Scientist: The target is a YecA family protein from a Chromatiales bacterium: MSSVSQPDFTTVEAVLRGSGALGEPAEIHGEYCGLACVMGTDAGPAWVASIFAETDNVGGDAREVLQSLATATWNALDQGDMGLELLLPGDDEPLEVRAESLGFWCQSFMHGLGAGPKSGVESPLLAEGITREIIADFSEITRAAFTADETSAEGEAAYVEIVEFVRVSVQLAFEELYRVRKSPNEKQRH

The starting design is a 66-residue minibinder: MEELFERFERIVRQFRELFRELKEELKKDPDNEEFIDEYFEKLEELLREFEDFRKDFFEELRKLRR

Computed backbone of the complex, before any changes:
């Protein structure tokens, strides 16, 4: 029994606001996933430290919630069942709010990929393969004014499918970068 | 769009099965480099199918924004 439940959006939002940390749940979750792809199990501690780097008097409850989010997310990525759940606003929020948060999620994921190992951020591995294609895709999603101005069944369906596309794409990047996480010097392989 | 996502779901099932195989083998032998190499060869094949899918996916998304 290894599962830690992923805290929901509202719980994470509350601890971020209560701590005075800048950033919303989608942003920090996207960034964690990017860090996890390149740093592996070192991602969680680095991520928590960065969220609270300029915040005083952070309570133990806030750190515990974020540690739970990191652990649940790692387990979802690492178990091989493609169980990642993006931390996005609930269905009770307007489509444009959800779509904007998805854009923030994708932007932060790309940031996490680039903030990985202390060297080699422009590594050829990140410039090649499916991960490079995913970065281009996420850039388009981040900039796009997709269906947000169209509150319709068509717009809702498109949002759901883009979320699924992002979820799967993150898993693929995680799998492609397996050897980067295992050996930081893997860029020497040919 | 509906047919496109049926294709997506088929590709995703193949990925899920491949990832599960890797995890099961690594439980038995964490250093099975021959299996890991075979895994990446299979992953490459599936990624090519996904690349074709993602081109069609973004074409459909651009249509919806117009």
């Amino acid at each position: 029994m290894s599962s830690v439940s992923q805290p929901d959006f509202t719980t994470v939002e509350a601890v971020l606001r209560g701590s005075g940390a800048l950033g919303e749940p989608a942003e920090i979750h996207g960034e964690y996933c990017g860090l996890a792809c390149v740093m592996g199990t070192d991602a969680g501690p680095a991520w928590v430290a960065s969220i609270f780097a300029e915040t005083d008097n952070v309570g133990g409850d806030a750190r515990e919630v974020l540690q739970s989010l990191a652990t649940a997310t790692w387990n979802a990525l690492d178990q091989g069942d493609m169980g990642l759940e993006l931390l996005l606003p609930g269905d009770d929020e307007p489509l444009e709010v959800r779509a904007e948060s998805l854009g923030f999620w994708c932007q932060s994921f790309m940031h996490g990929l680039g903030a990985g190992p202390k060297s080699g951020v422009e590594s050829p591995l990140l410039a090649e393969g499916i991960t490079r294609e995913i970065i281009a895709d996420f850039s388009e999603i981040t900039r796009a004014a997709f269906t947000a101005d169209e509150t319709s069944a068509e717009g809702e369906a498109a949002y759901v499918e883009i979320v699924e596309f992002v979820r799967v794409s993150v898993q693929l990047a995680f799998e492609e970068l397996y050897r980067v996480r295992k050996s930081p010097n893997e860029k020497q392989r040919h | 769009m509906e047919e496109l996502f049926e294709r997506f779901e088929r590709i995703v099932r193949q990925f899920r099965e491949l990832f599960r195989e890797l995890k099961e083998e690594l439980k038995k032998d964490p250093d099975n480099e021959e299996f890991i190499d075979e895994y990446f060869e299979k992953l490459e094949e599936l990624l090519r199918e996904f690349e074709d899918f993602r081109k069609d996916f973004f074409e459909e998304l651009r249509k919806l924004r117009r």

All structures and effects on binding here are computational predictions, not laboratory measurements.

What does R54W do to the binder?

Colleague: R54, on the binder's second helix, forms salt bridges with the target's E133 and D137 and rests against its F165. The substitution is predicted to be severely damaging, with no reliable bound arrangement. Tryptophan probably fails to replace the positive charge that suits those acidic residues.

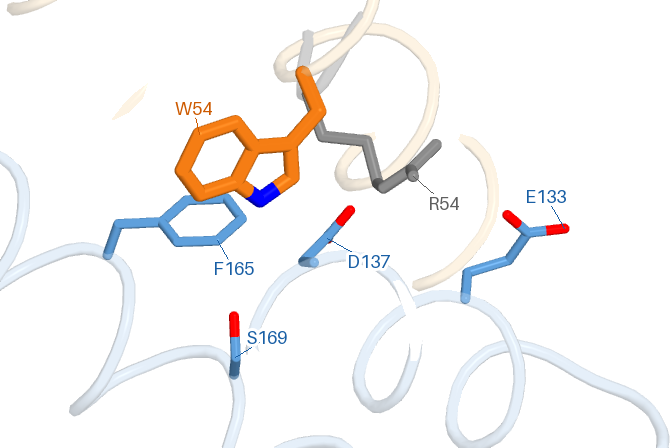
R54W overlaid on the earlier pose near target E133, D137 and F165, with the old side chain gray, the new one orange and target residues blue. The close-ups each come from a single predicted structure, whose polar contacts are dashed; the description keeps to bonds found in a majority of the models.

Scientist: What about F53A+F58G+R65Y?

Colleague: F53 touches target F165, F58 covers target D137, E140, I141 and F165, and R65 lies against target A144, A145 and F146. This mutant badly underperforms the starting design in silico, and its placement is uncertain. Losing aromatic packing and putting glycine in a helix could both hurt, but the effects cannot be separated.

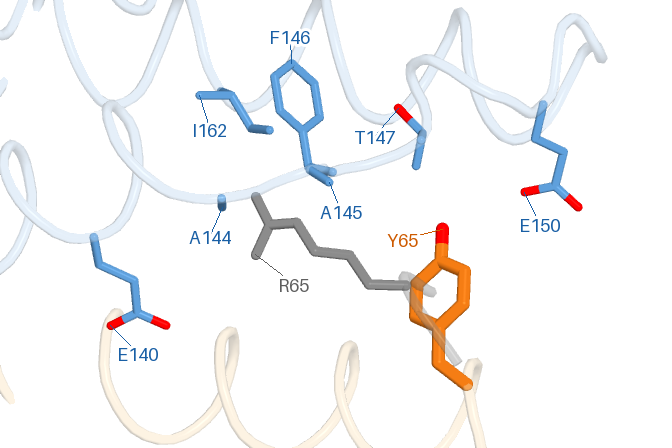
R65Y overlaid on the earlier pose, near target A144, A145 and F146.

Scientist: How does F40W fare?

Colleague: F40, on the second helix, leans against target Y178 and R179. Tryptophan is predicted to destabilize the complex greatly. No dependable structure emerges, so I can only suggest that the larger ring fits poorly.

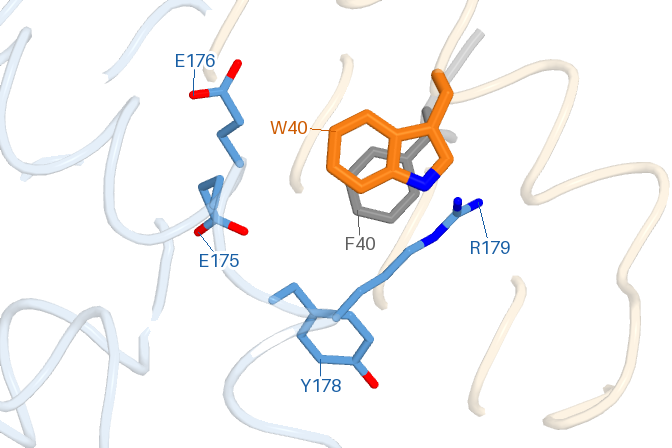
F40W beside target Y178 and R179.

Scientist: And V12L, on the first helix?

Colleague: V12 sits against target M82 and V168. The mutant underperforms in silico and has no clear docking position. Leucine is still hydrophobic, so its extra nonpolar bulk may be the difficulty.

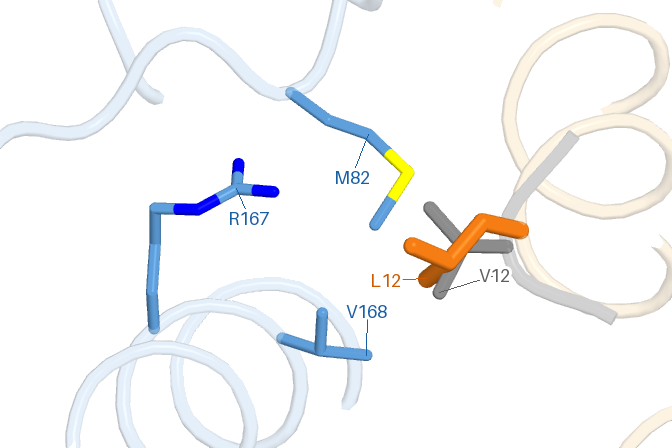
V12L near target M82, R167 and V168.

Scientist: What happens with F40K?

Colleague: This exchanges the ring against target Y178 and R179 for a flexible, charged chain. It is predicted to be damaging, though less so than tryptophan. Its contacts are unresolved, but lysine may be repelled by R179, and both results suggest phenylalanine's shape suits this spot.

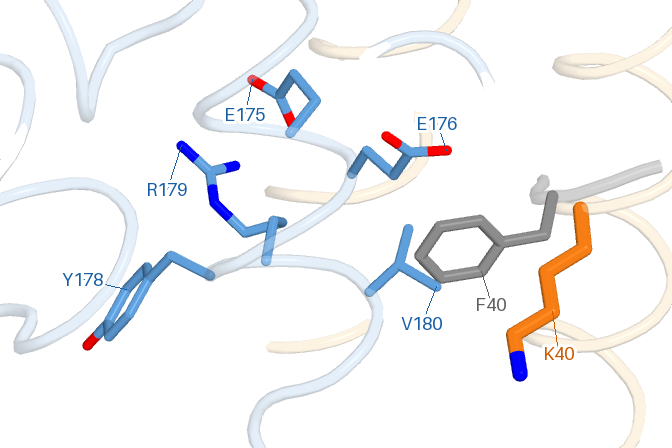
F40K with target E176, Y178 and R179.

Scientist: And nearby, I36Q?

Colleague: I36 only grazes target Y178, R179 and K182. Glutamine is predicted to destabilize the complex, leaving the binder's position in doubt. Such faint original contacts don't explain the result.

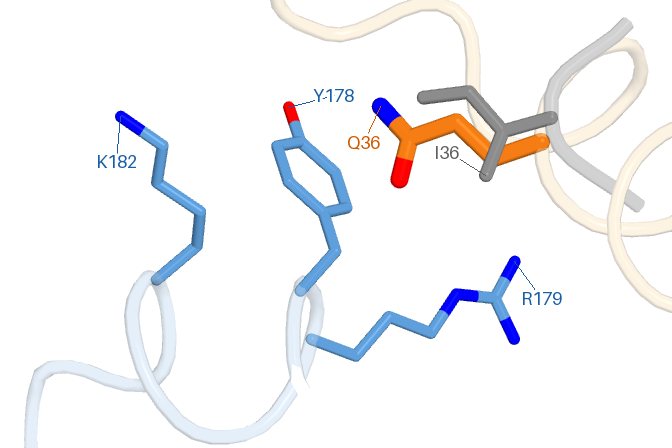
I36Q near target Y178, R179 and K182.

Scientist: What does the charge reversal K23E do?

Colleague: K23, on the first helix, forms a salt bridge with target D78 and a hydrogen bond to its backbone. The mutant underperforms in silico, without a trustworthy pose. Glutamate cannot donate that bond and probably repels D78.

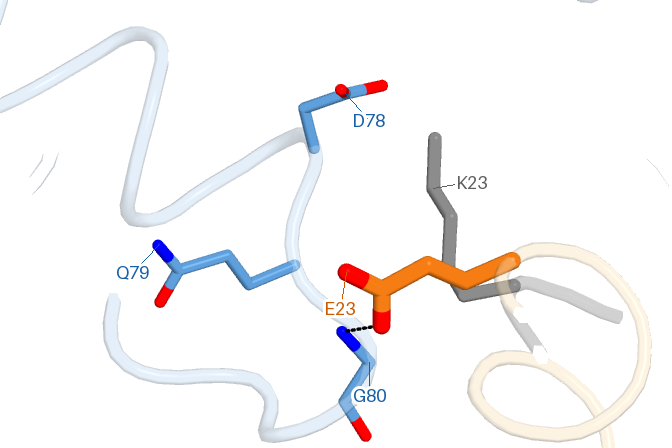
K23E beside target D78, Q79 and G80.

Scientist: How about Y39M?

Colleague: Y39, on the second helix, hydrogen-bonds to target E175. Methionine is predicted to be highly damaging, and the binder cannot be placed reliably. The missing hydroxyl or the missing ring could be responsible. The starting design remains the running best.

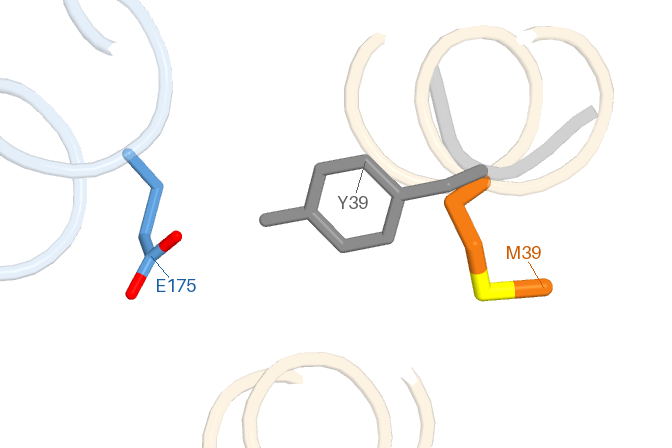
Y39M overlaid on the earlier pose, with target E175.

Scientist: And K23R?

Colleague: This again replaces the lysine paired with target D78. The mutant far outperforms the starting design in silico and becomes the running best. R23 hydrogen-bonds to the backbone of target D78 and Q79, lies along Q79 and G80, and now makes its salt bridge with E175. Arginine's broad, charged tip has several hydrogen-bond donors, which probably lets it link these two parts of the target. Elsewhere, binder E33 loses its salt bridge to target K182.

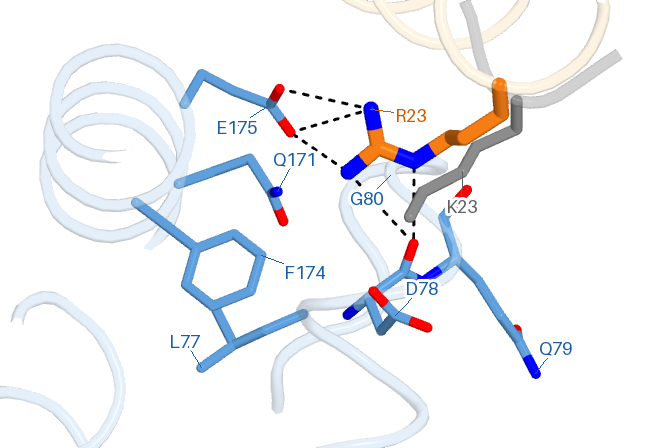
K23R among target D78, Q79, G80 and E175.

Scientist: With R23 carried forward, what does R23H+F40N+R54S give?

Colleague: Besides that arginine, it replaces F40, against target E176, Y178 and R179, and R54, paired with target E133 and D137. The combination is predicted to destabilize the complex severely, and no convincing pose remains. Shorter side chains plausibly give up both salt bridges and packing, though no single substitution can be blamed.

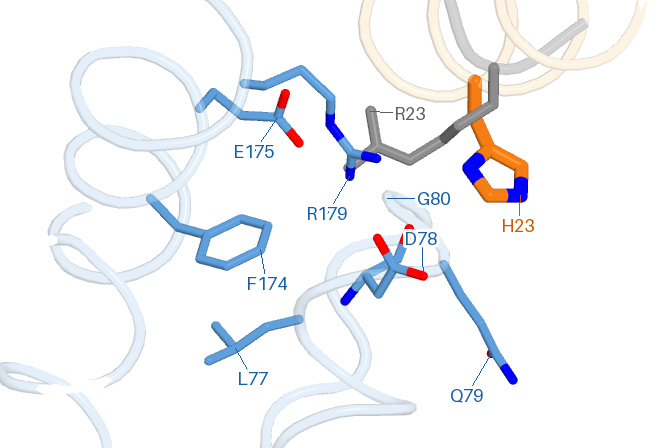
R23H near target D78, Q79 and E175.

Scientist: What about F5V+F53E+F58A?

Colleague: F5 touches target E161, F53 touches target F165, and F58 spans target D137, E140, I141 and F165. In silico, the mutant underperforms by a wide margin. V5 still reaches E161, but E53 has no consistent contact and A58 merely brushes D137. Binder R62 also loses its salt bridge to target E140. Stripping the rings from around F165 is a likely cause.

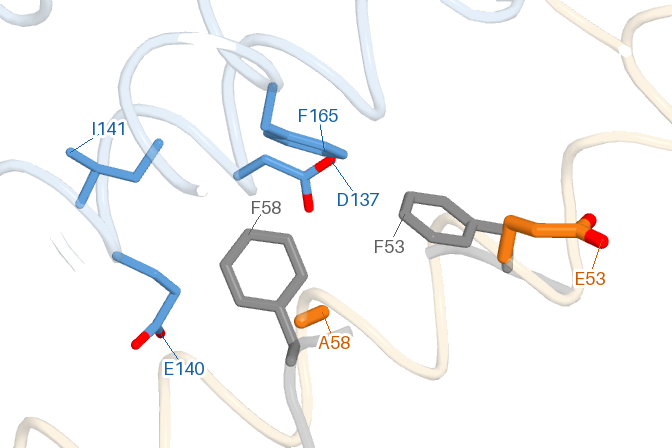
F58A and F53E with target D137, E140, I141 and F165.

Scientist: How does F8L compare with the running best?

Colleague: F8, on the first helix, contacts target E164, F165 and V168. The substitution is predicted to be damaging. L8 keeps E164 and V168 but loses F165, which may account for the drop in this setting. Binder R23 also shifts a backbone hydrogen bond from target Q79 to L77.

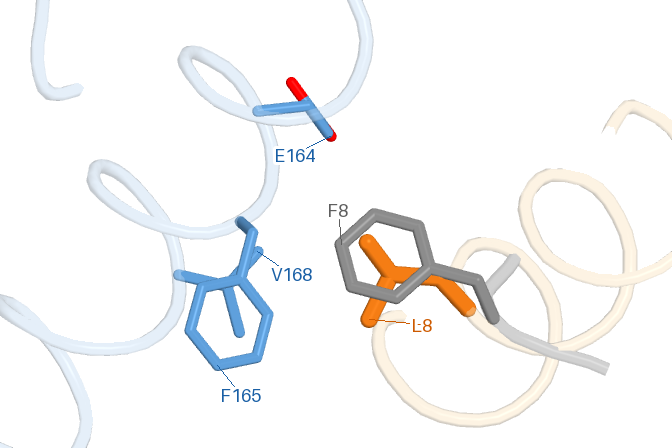
F8L beside target E164, F165 and V168.

Scientist: And R20Q+L43W+K63R?

Colleague: None of the original residues touches the target consistently. Together the substitutions are predicted to be advantageous, and all three enter the running best. Q20 hydrogen-bonds to the backbone of target Q79 and G80, W43 settles against target L172 and E175, and R63 makes no stable contact.

There are losses too: binder D37, Y39 and L47 give up their contacts with target R179, E175 and L172, respectively. The new loop bonds and tryptophan surface presumably outweigh these, although neither is tested alone.

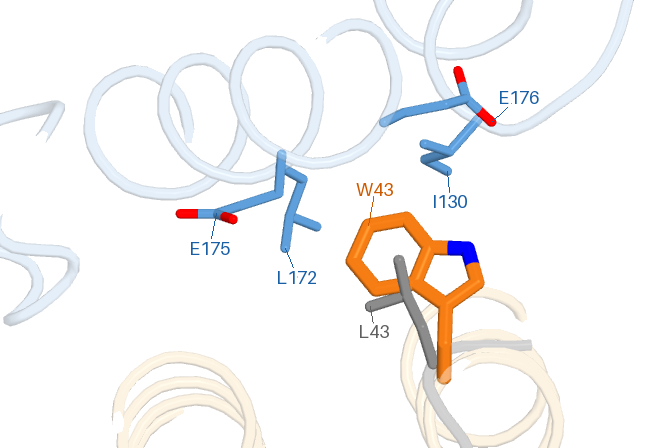
L43W near target I130, L172 and E175.

Scientist: From there, what does Q20R+W43L+L61R do?

Colleague: It reverts the glutamine on the target's loop and the tryptophan on its L172 and E175, and replaces L61, which touches target I162. The mutant is predicted to be very damaging, with no well-defined complex. Beyond undoing those contacts, it may force a charge against a hydrophobic patch.

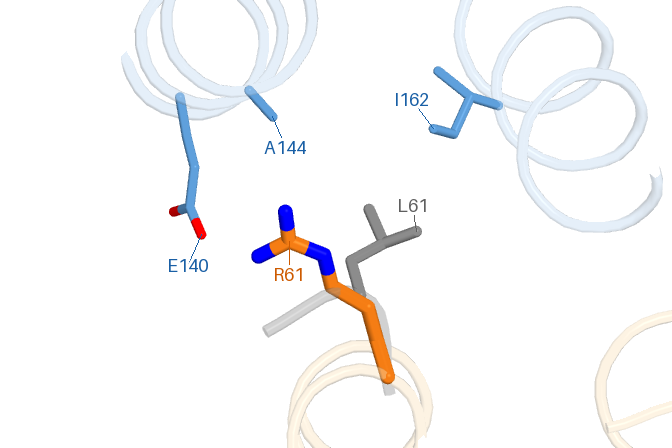
L61R overlaid on the earlier pose, near target E140, A144 and I162.

Scientist: What comes of F5K+F8L+V12D?

Colleague: Along the first helix, F5 meets target E161, F8 meets target E164, F165 and V168, and V12 meets target M82 and V168. This set is predicted to stabilize the complex and is carried into the running best. D12 retains valine's contacts and adds a salt bridge to target R167, despite the like charge of target E164 nearby. K5 rests against E161, and L8 keeps F165 this time.

Better charge matching is a plausible reason, but the credit belongs to the set. F8L alone underperforms in the earlier background, so it may be a passenger here, or depend on its neighbours.

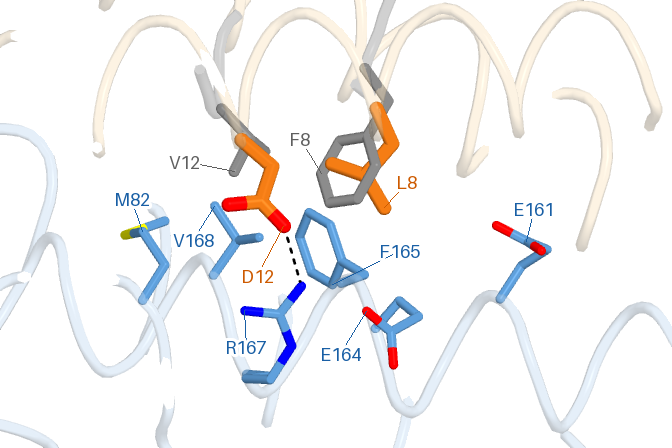
F8L and V12D among target M82, E164, F165, R167 and V168.

Scientist: How about F15L?

Colleague: F15 lies against target M82 and L172. Leucine is predicted to be tolerated, with essentially no change, so the running best keeps F15. L15 touches both residues, suggesting that a smaller hydrophobic side chain suffices. Target L172 also gains contact with binder L47 while losing binder F19.

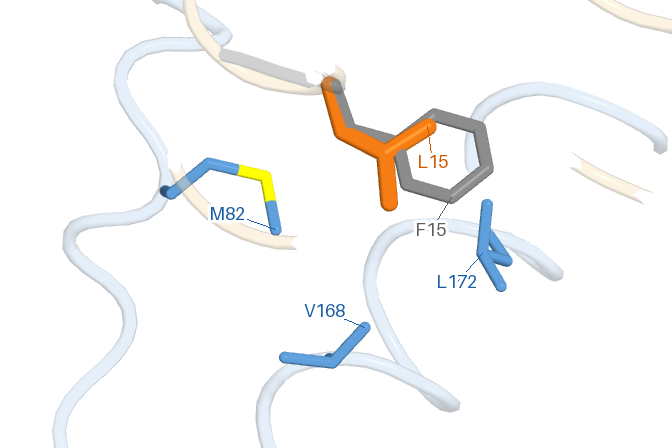
F15L with target M82, V168 and L172.

Scientist: And D12F+Q20N+R23L?

Colleague: D12 pairs with target R167, Q20 bonds to the target's loop backbone, and R23 links target D78 and Q79 with E175. The mutant underperforms heavily in silico, and its binding geometry is unclear. The hydrophobic replacements cannot form those salt bridges, and asparagine may be too short to reach the loop.

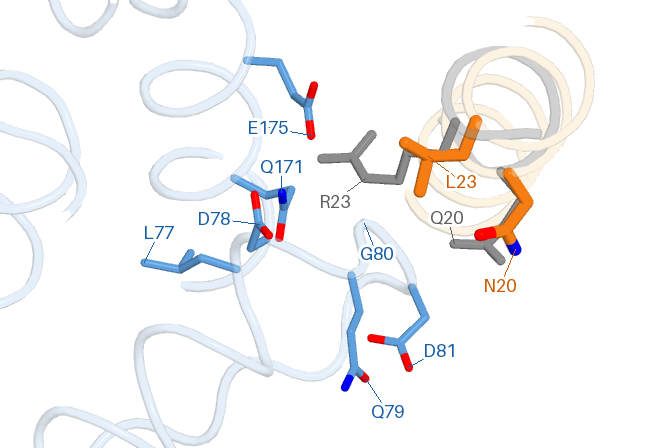
R23L and Q20N overlaid on the earlier pose, near target D78, Q79, G80 and E175.

Scientist: What does L8H+F50W+R65L do?

Colleague: L8 contacts target E164, F165 and V168, F50 contacts target I130, F165, V168 and L172, and R65 skims target T147. The combination is predicted to destabilize the complex strongly. H8 keeps the same partners, W50 loses I130, and L65 only brushes target A144. Binder M1, D12 and F15 also lose target E161, V168 and M82, respectively. A bulkier ring and a polar histidine may together disturb the fit over this hydrophobic patch.

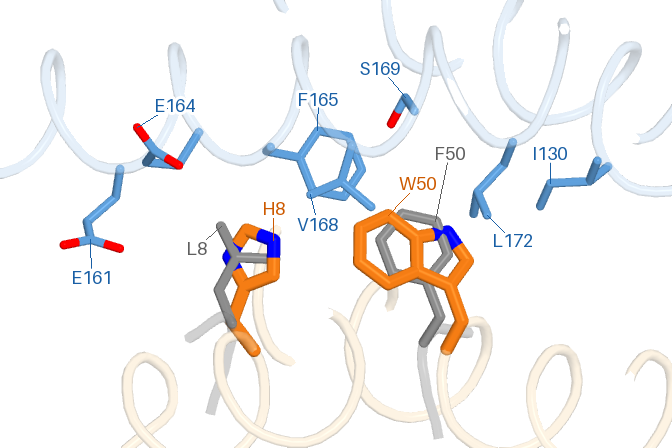
F50W and L8H among target I130, F165, V168 and L172.

Scientist: Which design is best overall?

Colleague: The one carrying F5K+F8L+V12D+R20Q+K23R+L43W+K63R. It far outperforms the starting design in silico, and its interface is confidently predicted.

Its sequence is: MEELKERLERIDRQFRELFQELREELKKDPDNEEFIDEYFEKWEELLREFEDFRKDFFEELRRLRR

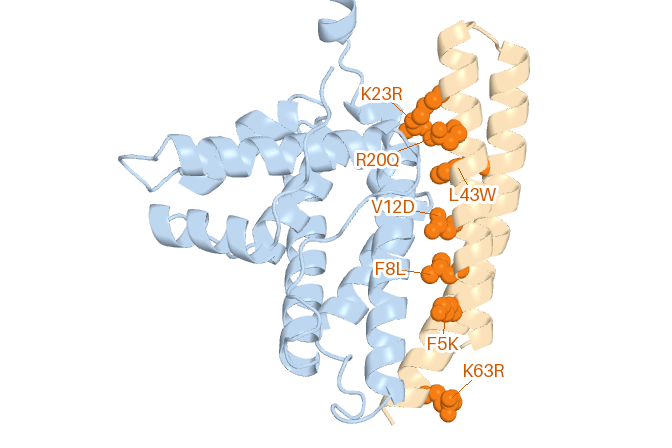
The whole final complex, with the target pale blue, the binder pale orange and side chains that differ from the start as orange spheres.

Scientist: So what does this target want from a binder?

Colleague: The predictions favor a closely fitted hydrophobic centre. Binder L8, F50, F53, F57 and F58 surround target F165, while binder F15, F19 and W43 cover the surface around target M82 and L172, and binder L61 meets target I162. Leucine can serve at binder position 15, and at 8 in some contexts.

Around that centre, they favor matched polar groups. Arginine at binder position 23, reaching both the target's backbone and its E175, is the one gain traced to a single substitution. Binder R54 and R62 complement the target's acidic E133, D137 and E140. Glutamine at binder position 20, tryptophan at 43, aspartate at 12 and lysine at 5 are supported only as parts of combinations.

The predictions disfavor an acid at binder position 23, losing the charge at 54, and removing the rings at 53 and 58 together. They also argue for keeping binder I36, Y39 and F40, at least in the starting background. Extra bulk calls for care: tryptophan features in an improvement at 43, where leucine makes no consistent contact, but every mutant placing it at the already engaged positions 40, 50 or 54 underperforms badly in silico.